The target was a bacterial DUF433 domain-containing protein.

Target sequence: MEDLLNRITLNPDICHGKPTIRNKRYTVDLILDLLTSGMTEQEILEDYPALEREDIFACLAYAARLTRTKTYIKTA

Starting nanobody sequence: EVQLVESGGGLVQPGRSLTLSCAASGFTISNRNLGWYRQAPGKQRELVAAIVRSNIYDADSVKGRFTISRDNAKNSIYLQMNSLRPEDTALYYCAARDGVLNKRYWGQGTQVTVSS

Nothing was measured in the lab: every structure and every verdict on a mutation was a computed prediction.

## Mutant 1: D58E

The starting nanobody served as the first template, the design against which a mutant was judged. Its CDR2 residue D58 made a salt bridge and a backbone hydrogen bond with target R25. D58E yielded a binder predicted to grip about as firmly as the template, and was not kept. The longer glutamate had no stable contact, suggesting that a nearby negative charge might suffice without exact pairing.

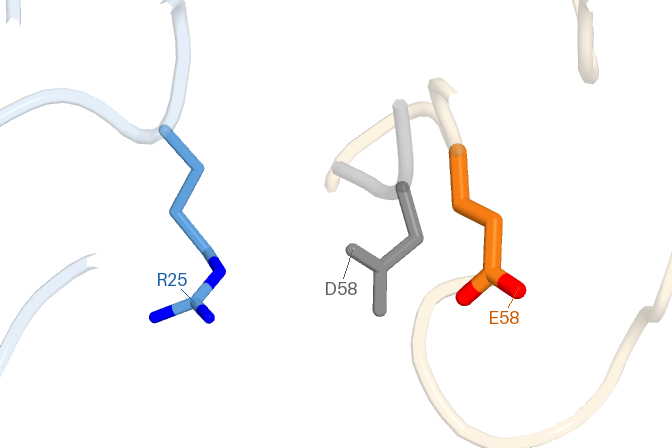
D58E beside target R25, with the old side chain gray, the new one orange and target residues blue. In every panel, a dashed line is a polar contact in that particular model; the description keeps to bonds found in a majority of the models.

## Mutant 2: N55D

N55, also in CDR2, rested against target L30 and hydrogen-bonded to target D33. In the model, N55D seemed inconsequential for binding, so the template stood. Aspartate kept the L30 contact but brought a like charge near D33. Its similar shape may have mattered more than the hydrogen bond.

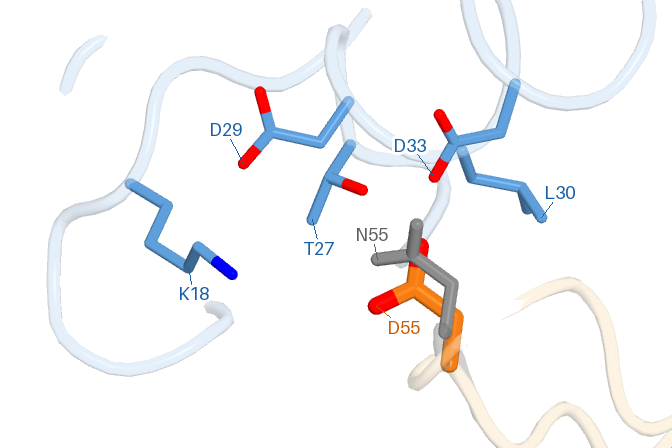
N55D among target K18, T27, D29, L30 and D33.

## Mutant 3: Y57F

Y57 in CDR2 lay against target R25, Y26 and L30, and hydrogen-bonded to Y26. The Y57F mutant was predicted to be a better binder and became the template. Phenylalanine touched target Y26, L30 and Y48, while binder A59 gained a backbone hydrogen bond to R25. Without its hydroxyl, the ring probably suited this largely hydrophobic patch better.

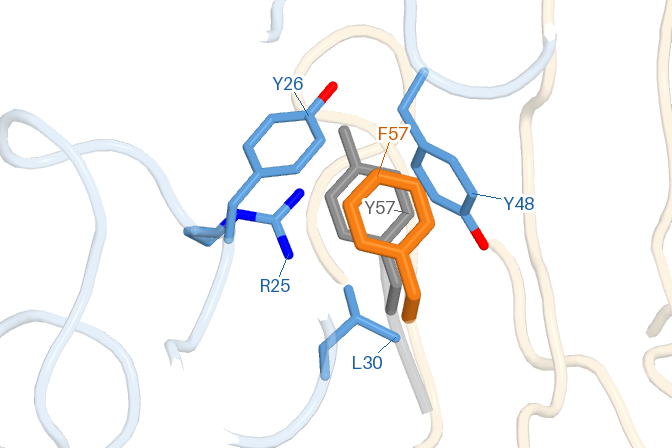
Y57F with target R25, Y26, L30 and Y48.

## Mutant 4: R97Y

In CDR3, R97 touched target M39 and formed a salt bridge with target E43. R97Y gave a binder expected to hold on more firmly, and was carried forward with Y57F. Tyrosine lay against target G38, M39 and E43, hydrogen-bonding to E43 and the G38 backbone, although binder A59 lost its bond to target R25. A rigid ring with a polar tip apparently fitted here better than a flexible, charged chain.

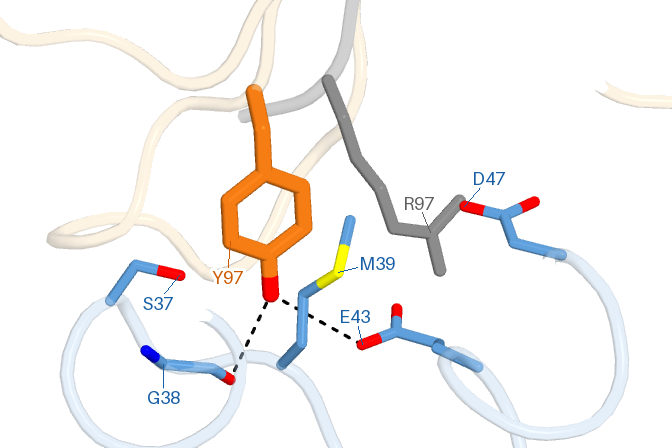
R97Y with target S37, G38, M39, E43 and D47.

## Mutant 5: N55P

In this template, binder N55 touched target D29 and L30 and hydrogen-bonded to D33. N55P appeared highly unfavorable to predicted binding and was dropped. Proline made no lasting contact. Binder V52 lost target L30 and L34, and binder R53 stopped packing against D33, while binder I56 picked up L30. Proline restricts the backbone and likely reshaped the loop.

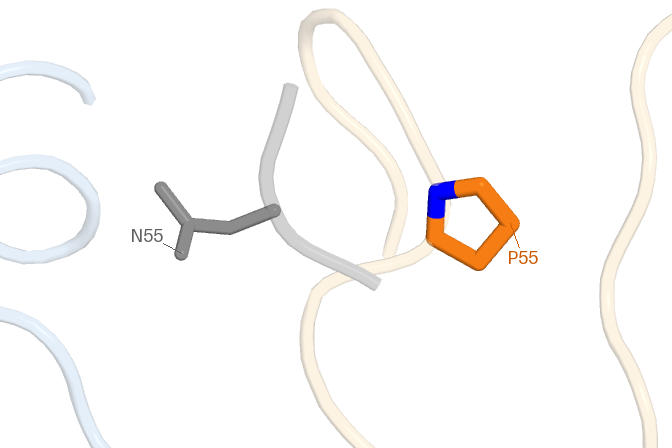
N55P, with the template laid onto the mutant's pose.

## Mutant 6: Y97T

Binder Y97 spanned target G38, M39 and E43. The Y97T mutant was computed to be a far worse binder than the template. Threonine held no stable contact, and new contacts from binder N102 to G38 did not compensate. Although threonine also carries a hydroxyl, it probably lacked the reach of tyrosine or arginine.

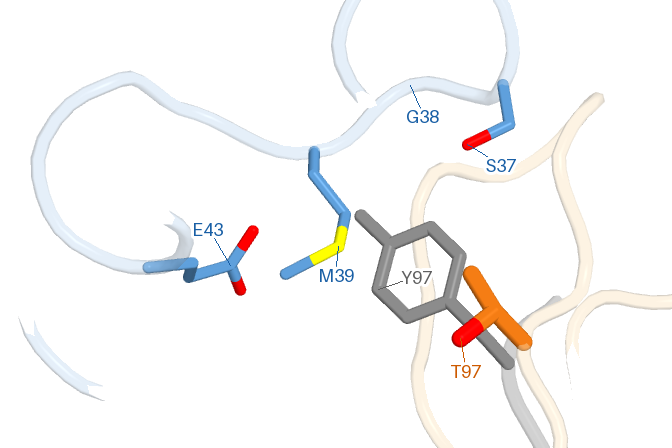
Y97T with target S37, G38, M39 and E43.

## Mutant 7: F57A

The ring of binder F57 sat against target Y26 and Y48. F57A produced a binder modelled to grip less firmly than the template. Alanine touched target L30 and Y48, but binder V52 lost L30 and binder D58 lost its backbone bond to target R25. The ring may therefore have both covered the patch and positioned its neighbors.

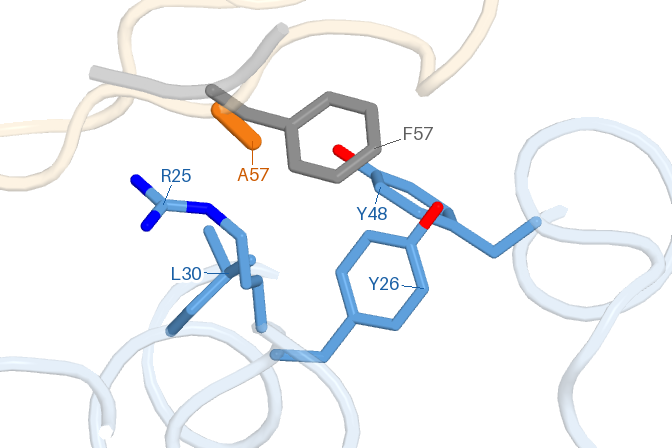
F57A with target R25, Y26, L30 and Y48.

## Mutant 8: D58P

Binder D58 engaged target R25 through both side chain and backbone. Placed in the template, D58P seemed unfavorable to predicted binding. The backbone hydrogen bond survived, but the salt bridge disappeared. Since glutamate had been tolerated without either contact, loss of the negative charge was a plausible cause, perhaps along with proline's stiffness.

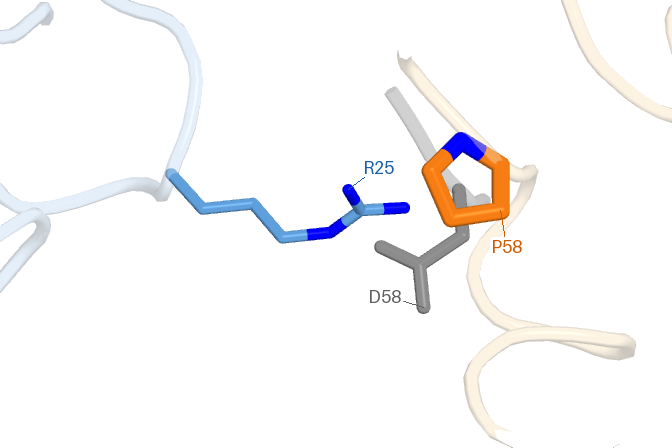
D58P beside target R25.

## Mutant 9: R104T

R104 in CDR3 formed a salt bridge with target D47. The R104T mutant was predicted to bind far worse than the template. It could not be placed reliably on the target, so there were no new contacts to interpret. A short, neutral side chain presumably could not replace arginine's pairing with this acidic surface.

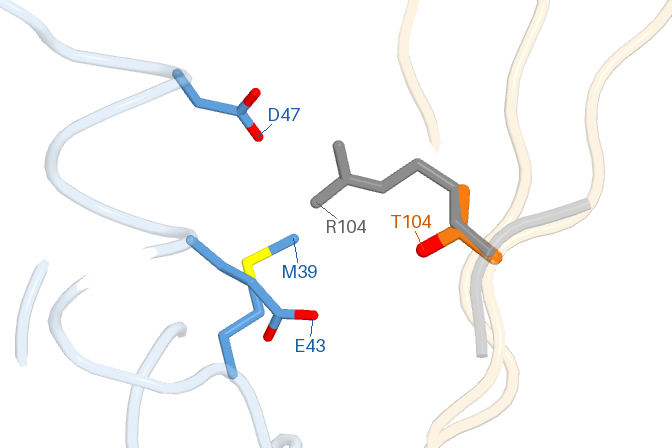
R104T laid onto the template's pose, with target M39, E43 and D47.

## Mutant 10: N55G

N55G removed the CDR2 side chain that met target D29, L30 and D33. It yielded a binder expected to grip far less firmly than the template. Glycine had no persistent contact, and binder S54 engaged D29 and D33 instead. As with proline, binder V52 and R53 lost packing against target L34 and D33, respectively. Asparagine or aspartate may have been needed to keep this loop seated.

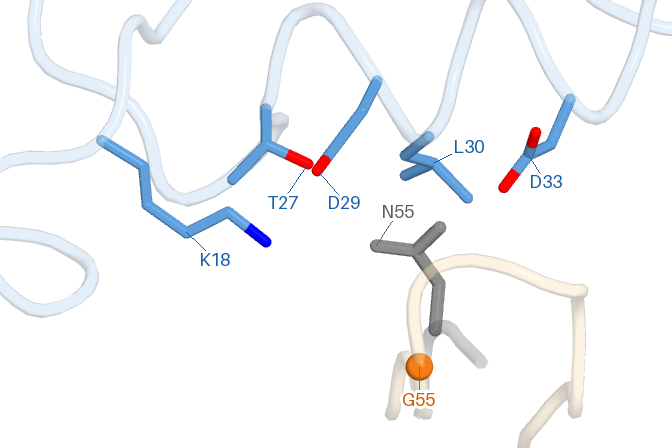
N55G among target K18, T27, D29, L30 and D33.

## Mutant 11: F57D

F57D put a charge where the binder's ring had met target Y26 and Y48. The mutation appeared unfavorable to modelled binding. Aspartate formed a salt bridge with target R25, and binder A59 and D60 gained hydrogen bonds to R25 and Y26, respectively. Binder K63 left R25, and binder N55 lost its bond to target D33. The new polar contacts apparently could not replace aromatic packing.

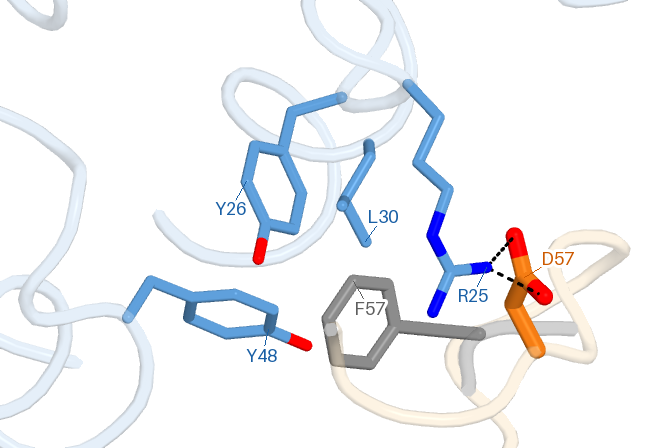
F57D with target R25, Y26, L30 and Y48.

## Mutant 12: D58Y

D58Y swapped the binder aspartate paired with target R25 for a neutral ring. This mutant was a worse binder than the template in the prediction. Tyrosine found no regular partner, but neither had the tolerated glutamate. That comparison again pointed to negative charge as the useful feature.

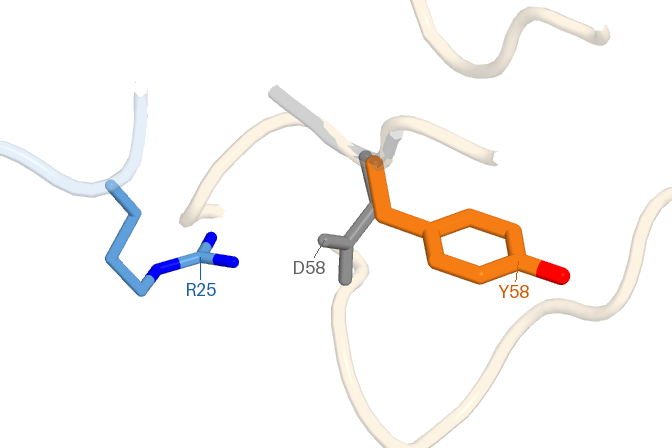
D58Y beside target R25.

## Mutant 13: G99I

G99 in CDR3 only grazed target S37. G99I gave a binder predicted to hold the target far less firmly than the template did. Isoleucine pressed against target S37 and G38, while binder Y97 lost target M39. The branched side chain may have crowded the loop or ruled out a backbone shape open to glycine.

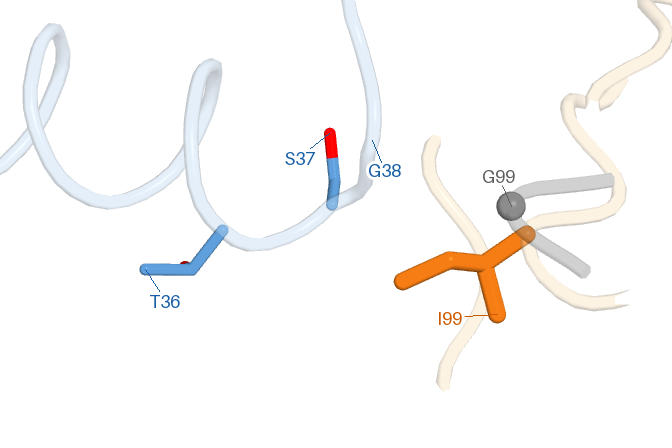
G99I with target T36, S37 and G38.

## Mutant 14: R53E

R53 in CDR2 lay against target D33, formed a salt bridge with it and hydrogen-bonded to target T36. Reversing the charge with R53E seemed unfavorable to computed binding. Glutamate still touched D33 but made neither polar interaction. Their loss, and placing one acid beside another, probably explained the decline.

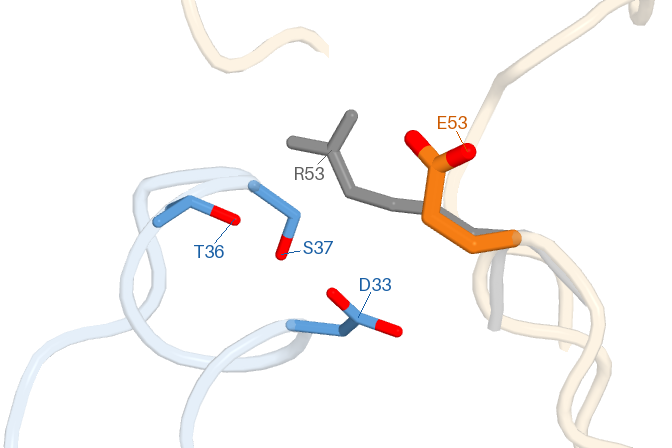
R53E with target D33, T36 and S37.

## Mutant 15: A59F

A59 in CDR2 made only glancing contact with target R25. The A59F mutant was expected to be a far worse binder than the template. No trustworthy arrangement of the complex emerged, so contacts could not explain the result. There may simply have been no room for a ring.

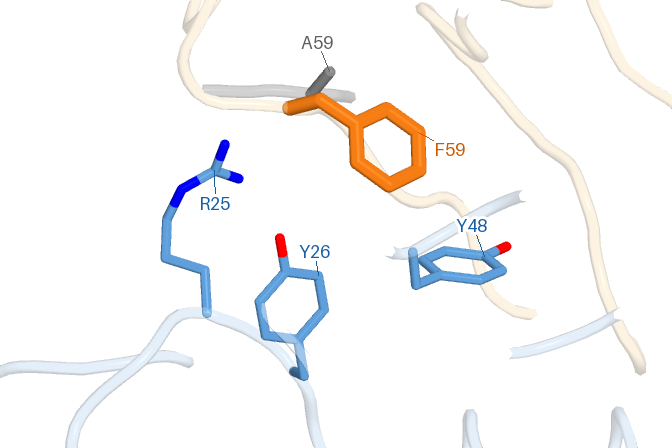
A59F laid onto the template's pose, with target R25, Y26 and Y48.

## Mutant 16: N33G

N33 in the binder's CDR1 hydrogen-bonded to target S37. N33G yielded a binder with a weaker predicted grip than the template. Glycine kept no contact, and binder V52 lost target L30. The asparagine's bond likely helped steady the neighboring packing.

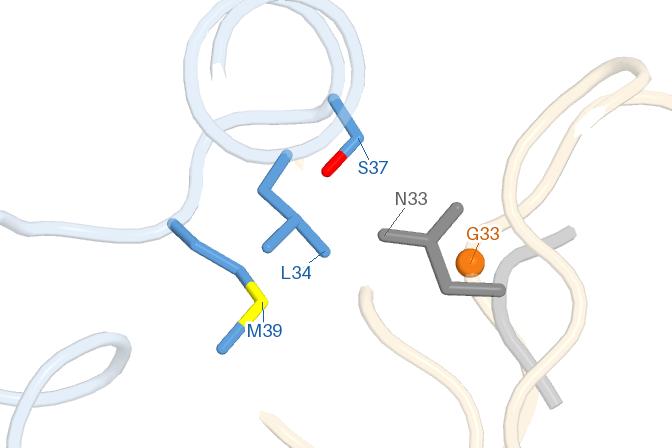
N33G with target L34, S37 and M39.

## Mutant 17: N102R

N102 in CDR3 lightly brushed target G38 and T40. N102R appeared favorable to predicted binding, and this mutant became the template. Arginine only skimmed the same residues and target E43, so direct contacts did not explain the gain. Longer-range attraction to the acidic surface around E43 was one possibility.

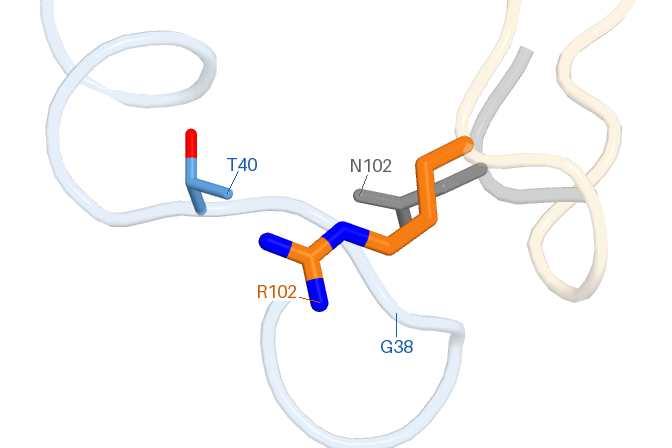
N102R with target G38 and T40.

## What the predictions favored

The best design carried Y57F, R97Y and N102R, and was predicted to bind far better than the starting nanobody, with a confidently modelled interface.

Final sequence: EVQLVESGGGLVQPGRSLTLSCAASGFTISNRNLGWYRQAPGKQRELVAAIVRSNIFDADSVKGRFTISRDNAKNSIYLQMNSLRPEDTALYYCAAYDGVLRKRYWGQGTQVTVSS

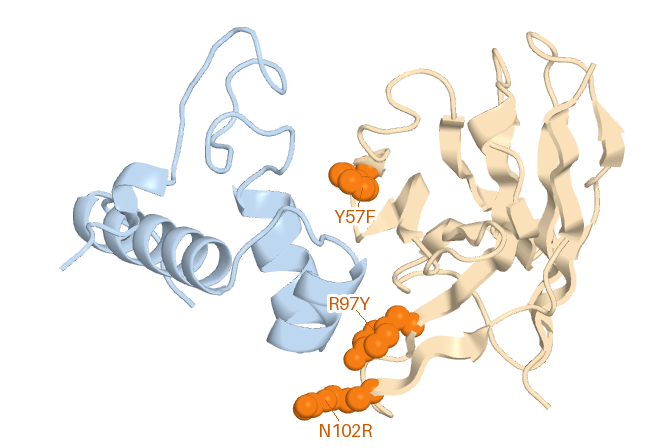
The whole final complex, with the target pale blue, the binder pale orange and the side chains changed by Y57F, R97Y and N102R as orange spheres.

In CDR2, the predictions favored a hydrophobic ring at 57 against target Y26 and Y48, arginine at 53 facing target D33, asparagine or aspartate at 55 beside target L30, and an acid at 58 near target R25. Binder V52, never mutated, covered target L30, D33 and L34, while asparagine at 33 in CDR1 supplied a hydrogen bond to target S37.

In CDR3, they favored tyrosine at 97 across target G38, M39 and E43, arginine at 104 paired with target D47, and arginine at 102 near the same acidic surface.

They weighed most heavily against proline or glycine at binder position 55, short threonine at 97 or 104, and bulky replacements for the binder's small A59 and G99. They also disfavored removing the ring at 57, the charge at 58 or the side chain at 33, and reversing the charge at 53.